Mutating a minibinder against Bufo interleukin-10

A proline set within a helix, close to a histidine, is the most distinctive residue of this site on interleukin-10, an immune-regulating cytokine, here from the toad Bufo. The binder was a 63-residue design with two helices. All structures and binding effects here are computed estimates that would need checking at the bench.

Target sequence: MKLFFWLLVLNFFCCKEVKSQSGDGEGSCQRVMHIFPAKLRDLRSTFQKVKDYFQMKDNALDTILLEKNLLDDFKSSIGCQTVSEMIRFYLDEVLPLAKVDKNYVTSNVHFMKDKLLDLKLTIKRCQRFLPCDKKSKAVQEIKEKYTTLKEQGIYKAVGEFDIFIDYIEEYLMSRKK

Starting binder: DDDEDERRLSYFLEMEREYKELLEAAEARAARGEGDGDEDRAERRLFAGLADYYLARAEALLQ

On the target, that proline, Pro37, lay in a helical stretch with His34, Ala38, Arg41 and Arg44, faced mainly by the binder's second helix. The binder's first helix ran along another stretch carrying the target's Glu169, Glu170, Met173 and Lys176. Each variant was made from the current lead, initially the starting binder, and compared with it. Mutations always refer to the binder.

1. Y11N/G49A changed both helices. Binder Tyr11 had rested against the target's Glu169, Met173 and Lys176, while Gly49 only grazed target Arg41. The prediction was that this variant may well bind far less tightly than the current lead. No reliable complex emerged. Asparagine probably could not cover the surface that the aromatic ring had, although the added methyl at position 49 may also have mattered.

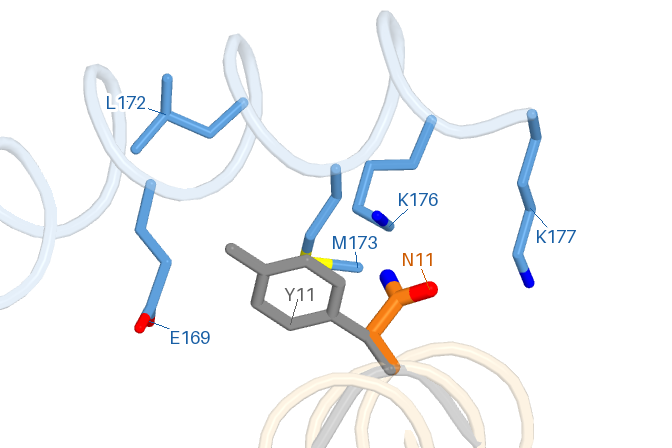
Y11N overlaid on the earlier design's pose near target Glu169, Met173 and Lys176, with the old side chain gray, the new one orange and target residues blue. Throughout, dashed lines are the polar contacts of just the one model drawn; a bond that most other predictions lack is treated as absent in the text.

2. R7A/E18Y replaced two charged residues in the first helix. Binder Arg7 had paired with target Glu170 and leaned on Met173, close to the like charge of Lys75, and binder Glu18 had paired with target Lys176. Adding these mutations was expected to make binding far weaker. The binder could not be placed with confidence. Losing salt bridges at both ends of this stretch is a plausible cause, with neither mutation singled out.

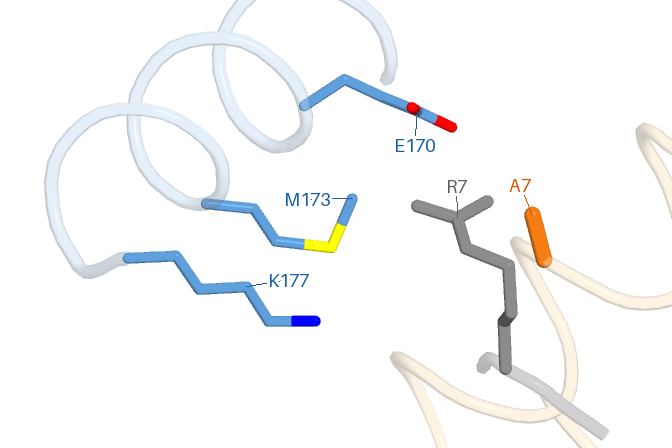
R7A beside target Glu170, Met173 and Lys177.

3. Y11F/E18N removed the hydroxyl from binder Tyr11, which lay on target Glu169, Met173 and Lys176, and the charge from Glu18, a partner of that same lysine. The computed verdict was an impaired binder, though less so than in variants 1 and 2. Its placement was again uncertain. Keeping the ring was not enough in this pair, so the hydroxyl, the salt bridge or both presumably contributed.

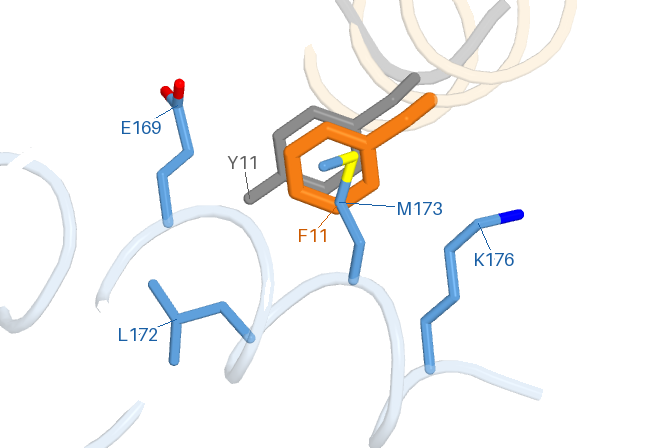
Y11F beside target Glu169, Leu172, Met173 and Lys176.

4. R7L/E14R altered binder Arg7, which touched target Glu170 and Met173, and Glu14, which lay against target Lys176 and formed a salt bridge with it. In the model, the change seemed to hurt badly, and no dependable binding mode was found. Leucine cannot pair with a glutamate, and an arginine at 14 would face a positive lysine, so either mutation could have spoiled the charge match.

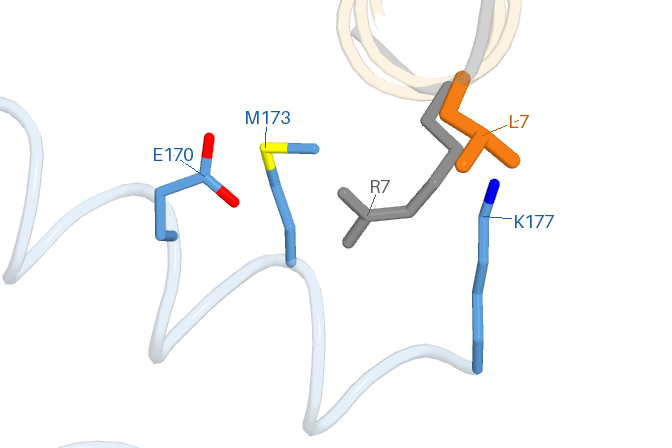
R7L overlaid on the earlier design's pose, near target Glu170, Met173 and Lys177.

5. L50R put a long, charged side chain in the second helix, where binder Leu50 had sat against target Ala38. It rendered the binder plainly less potent in predicted binding and left the docking unresolved. The likely difficulty was fitting a bulky positive group against a small nonpolar patch, with the target's own Arg41 nearby.

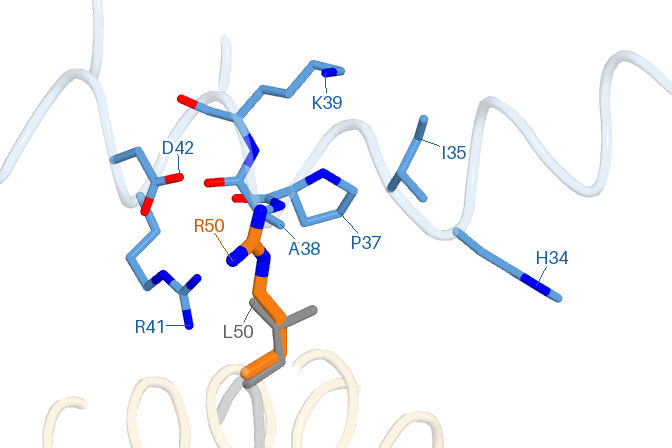
L50R overlaid on the earlier design's pose, near target His34, Pro37, Ala38 and Arg41.

6. S10A/R45P changed binder Ser10 and Arg45, neither of which had lasting contact with the target. By the calculation, this variant may well bind more tightly, and it became the current lead. The new residues also stayed off the target, but binder Glu39 gained a salt bridge with target Arg31. Alanine favors helices and proline constrains the backbone, so an indirect effect on shape is possible. The contacts did not reveal which mutation mattered.

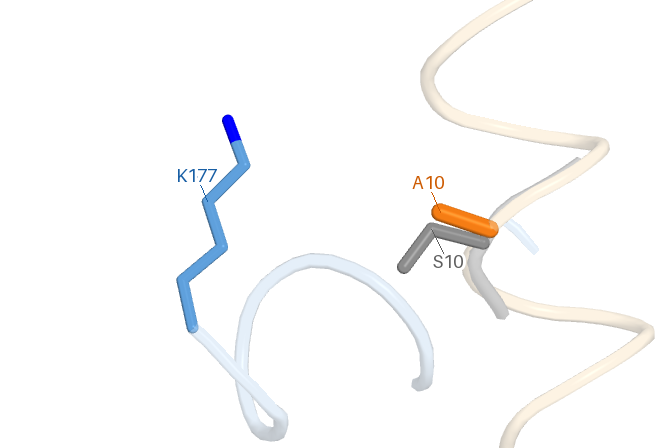
S10A with target Lys177 nearby.

7. R8D/Y19I reversed the charge of binder Arg8, which had paired with target Glu170 and touched Met173, and replaced Tyr19, which had hydrogen-bonded to the backbone of target His34. Adding the pair was predicted to weaken binding greatly, and the model offered no trustworthy complex. Aspartate would be expected to repel Glu170, and isoleucine has no side-chain donor for the hydrogen bond, so both were suspects.

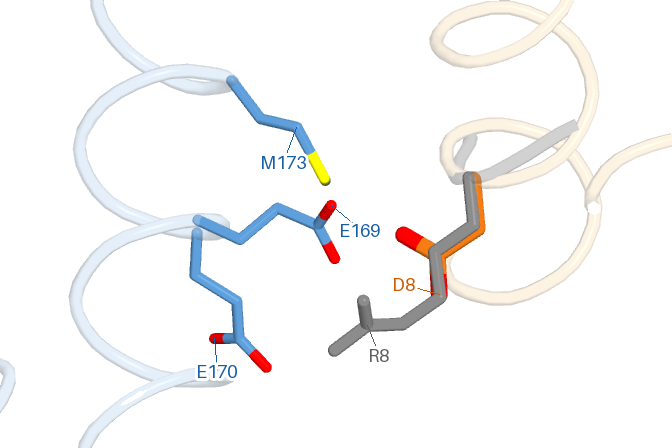
R8D overlaid on the earlier design's pose, near target Glu169, Glu170 and Met173.

8. R8I changed only binder Arg8, the residue engaging target Glu170 and Met173. The modelled verdict was a severely impaired binder, with no settled position on the target. Isoleucine might suit a methionine neighbor, but it offers nothing to a carboxylate. With both an acidic and a nonpolar replacement faring badly, the positive charge and reach of arginine were probably what this position needed.

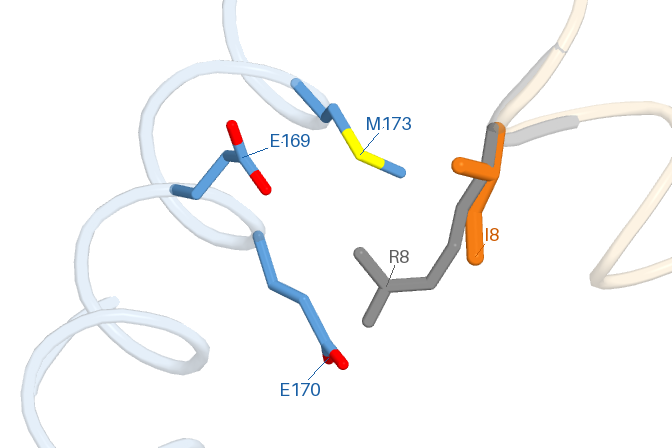
R8I overlaid on the earlier design's pose, near target Glu169, Glu170 and Met173.

9. L50M swapped binder Leu50, by now touching both Pro37 and Ala38 of the target, for an unbranched side chain. The change seemed to help predicted binding and was carried forward. Met50 kept those contacts and also reached target Arg41, while binder Met15 came to rest on target Pro37. A flexible, neutral chain could probably follow this surface more closely than leucine, without the charge that arginine had brought.

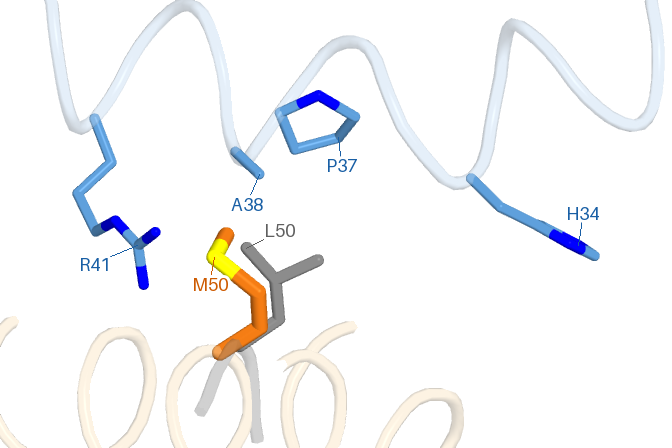
L50M beside target His34, Pro37, Ala38 and Arg41.

10. R41V replaced the binder's own Arg41, which had no persistent target contact. It rendered the binder neither more nor less potent in the prediction, and the current lead stayed. Val41 was likewise clear of the target. Binder Glu39 gained some packing against target Arg31, without evident benefit.

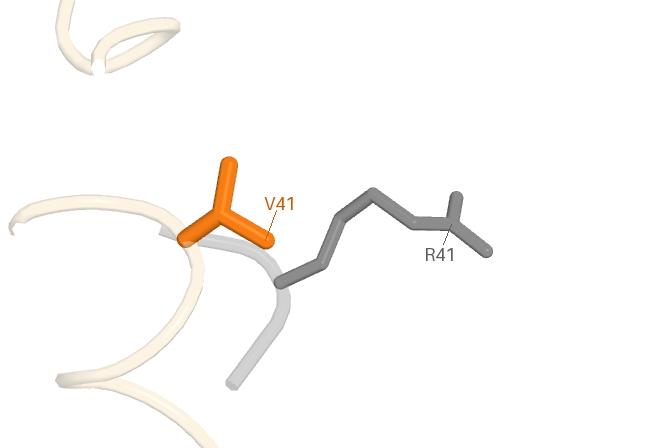
R41V, with no target residue close enough to be drawn.

11. R41V/M50N combined that valine with a short, polar replacement for binder Met50, which had covered target Pro37, Ala38 and Arg41. The model suggested that this variant may well bind more tightly, and both mutations entered the current lead. Asn50 hydrogen-bonded to the backbone of target His34 and still touched Pro37. The binder also shifted: its Glu4 paired with target Lys75, Tyr53 reached Pro37, and Tyr19 moved its hydrogen bond from the backbone of His34 to the side chain. Contacts from binder Arg8 to Met173 and from Met15 to Pro37 were lost. Since R41V alone had been neutral, Asn50 was the likelier cause, perhaps because a directional hydrogen bond seated the helix better than packing alone.

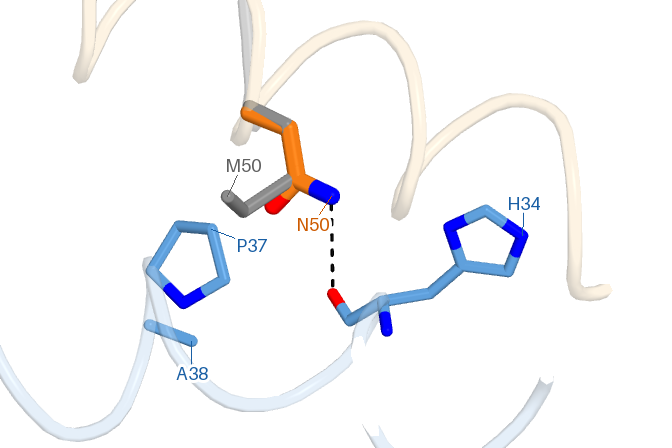
M50N beside target His34, Pro37 and Ala38, with the old binder laid onto the new pose.

12. A56G/L62R altered binder Ala56 and Leu62, both late in the second helix and without regular target contact. Adding them was expected to leave binding about the same, and they were not kept. Neither new residue engaged the target. Glycine usually costs some helix stability, but no such penalty showed in this comparison.

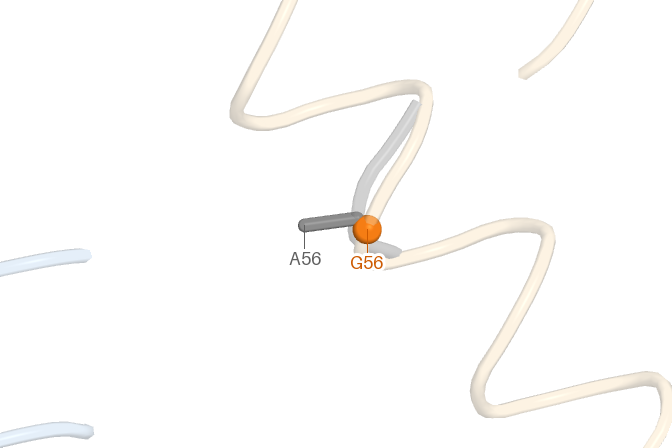
A56G, with no target residue within drawing range.

13. L62R was tested alone, at the binder's penultimate residue, where leucine had stayed clear of the target. The predicted verdict was an equivalent binder, so the current lead stood. Arg62 found no partner on the target either. This also suggested that the previous result had not been two opposing effects cancelling out.

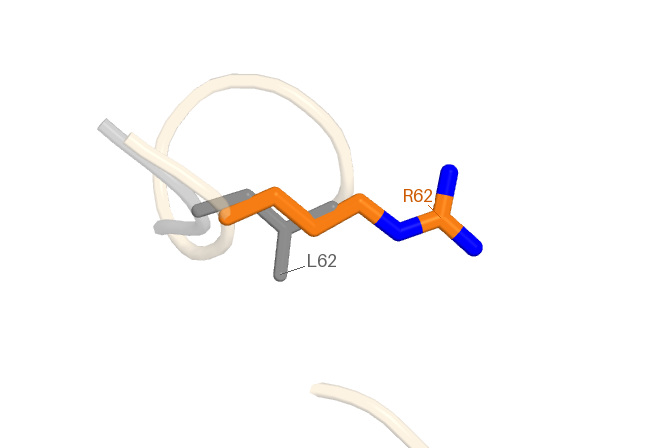
L62R, with no target residue near enough to show.

14. E14Q/L62R added the removal of a charge at binder Glu14. That residue had originally paired with target Lys176, but in the current lead it had no stable target contact, just like Leu62. The change seemed to do nothing to computed binding and was dropped. Neither Gln14 nor Arg62 took hold of the target, whose Lys176 presumably remained served by binder Glu18.

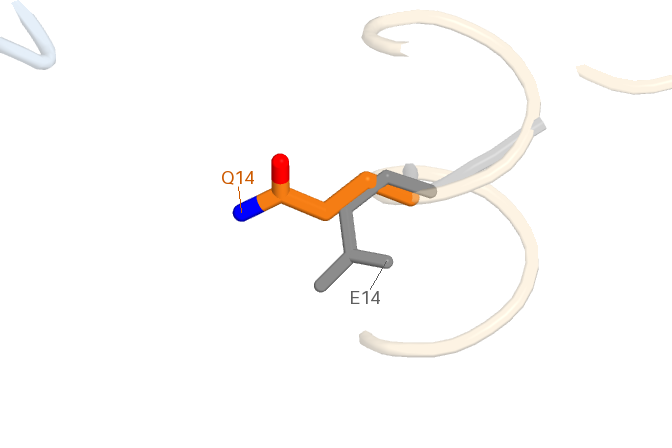
E14Q, with no target residue close enough to appear.

15. F12H exchanged one ring for another at binder Phe12, which lay against target Glu169. It rendered the binder far less potent in modelled binding. His12 only brushed Glu169, and binder Glu4 switched its salt bridge from target Lys75 to Lys68. The larger, nonpolar ring probably covered the glutamate's carbon chain better and helped hold the first helix in place, though the contact changes were modest for so large a drop.

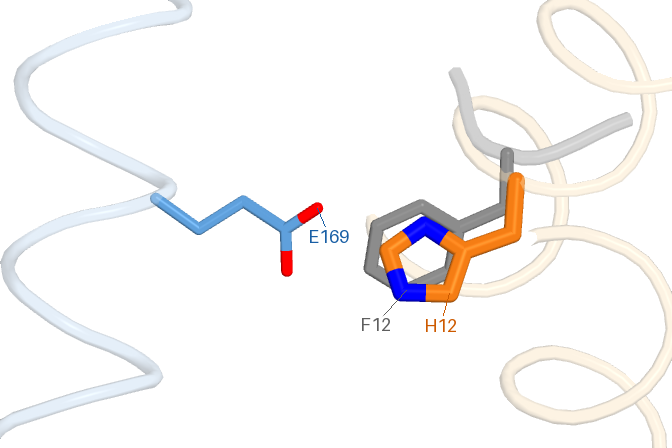
F12H beside target Glu169.

16. E14Q changed only binder Glu14, which was not holding on to the target. Taken alone, it was predicted to bind about as tightly as the current lead, and it was not adopted. Gln14 made no lasting contact. The acid was evidently dispensable in this arrangement, which did not clear the charge reversal tried in the earlier one.

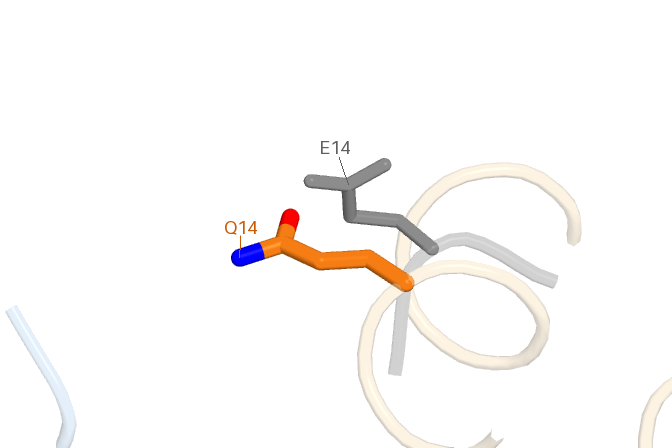
E14Q, with no target residue in drawing distance.

17. Y53F/R57I changed two well-connected binder residues. Tyr53 had lain across target Pro37, Leu40 and Arg41 and hydrogen-bonded to Arg44 and Glu169. Arg57 had formed salt bridges with target Asp166 and Glu169 while resting against Arg44, despite their like charges. Adding these mutations was expected to make binding much weaker, and no convincing complex remained. Together they stripped the polar groups linking the two stretches of the site, a likely cause, although their shares could not be separated.

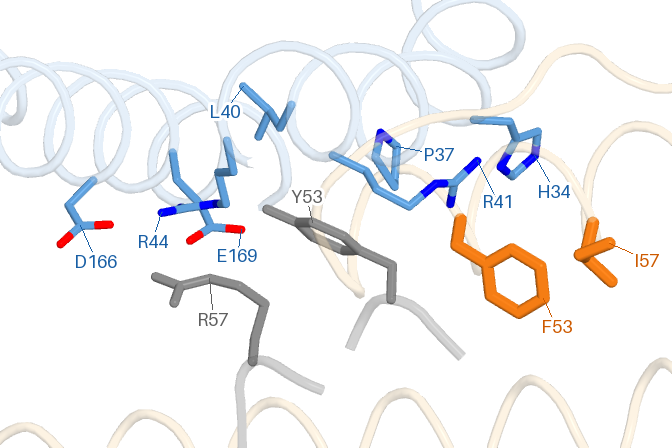
Y53F/R57I overlaid on the earlier design's pose, near target Pro37, Leu40, Arg41, Arg44, Asp166 and Glu169.

18. Y54Q replaced binder Tyr54, whose ring had rested on target Pro37. The computed verdict was a heavily impaired binder, and its location on the target became uncertain. Aromatic rings stack well against proline, and a flexible, polar glutamine probably could not provide the same broad surface.

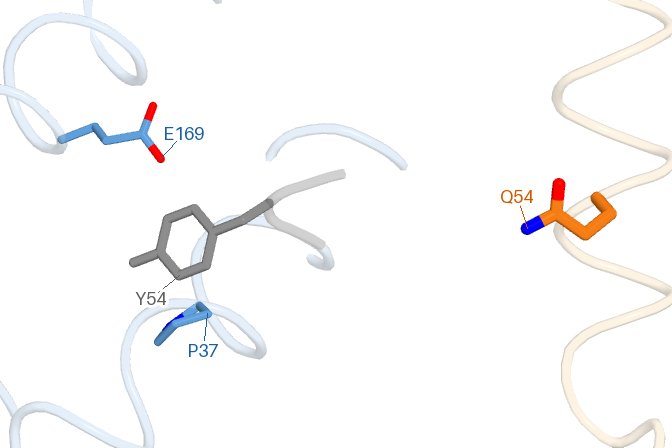
Y54Q overlaid on the earlier design's pose, near target Pro37 and Glu169.

19. Y11R/N50L replaced binder Tyr11, now resting on target Met173, and restored leucine in place of Asn50, which touched target Pro37 and bonded to the His34 backbone. The change seemed to hurt predicted binding greatly, leaving no credible docked structure. Leucine could not make that hydrogen bond, but earlier leads had docked with it. That pointed some suspicion at arginine as a poor substitute for the ring on Met173, without isolating it.

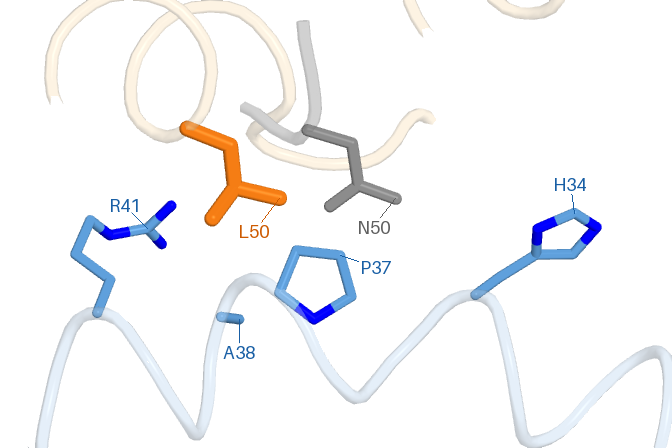
N50L overlaid on the earlier design's pose, near target His34, Pro37, Ala38 and Arg41.

The best design overall was variant 11, carrying S10A/R41V/R45P/L50N relative to the start. It was predicted to bind far better than the starting binder, with a confidently modelled interface.

Final binder: DDDEDERRLAYFLEMEREYKELLEAAEARAARGEGDGDEDVAERPLFAGNADYYLARAEALLQ

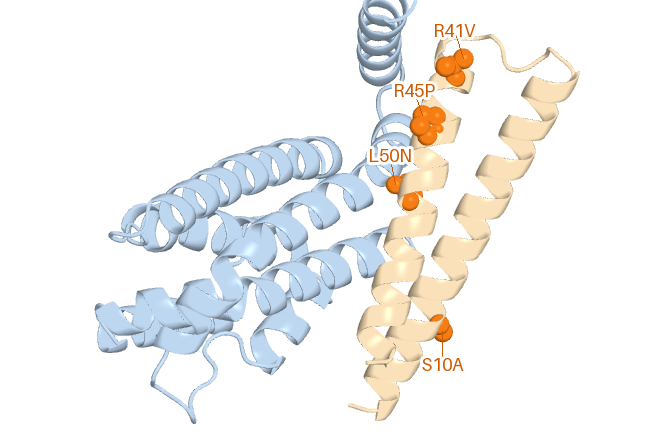
The whole final complex, with the target pale blue, the binder pale orange and the side chains that differ from the start as orange spheres.

The predictions favored a binder that surrounded target His34 and Pro37 with aromatic rings and a well-placed amide. Binder Tyr54 on Pro37 had direct support from a single mutation, while Tyr19 and Phe47 lay against His34. At position 50, asparagine bonding to the His34 backbone did best, methionine beat leucine, and arginine was disfavored. Binder Tyr53 and Arg57 tied this region to the target's Asp166 and Glu169, and removing their polar groups together was costly.

Along the first helix, the predictions favored arginine at binder position 8 opposite target Glu170, and phenylalanine over histidine at 12 against Glu169. Arg7 near Glu170, Tyr11 on Met173 and Glu18 opposite Lys176 also looked worth keeping, although each was only changed in pairs. Binder positions 14, 41, 56 and 62 tolerated the substitutions tried in the later leads. The changes to avoid were chiefly trading the contacting aromatic rings for polar side chains, and neutralizing or reversing the arginines that faced the target's acids.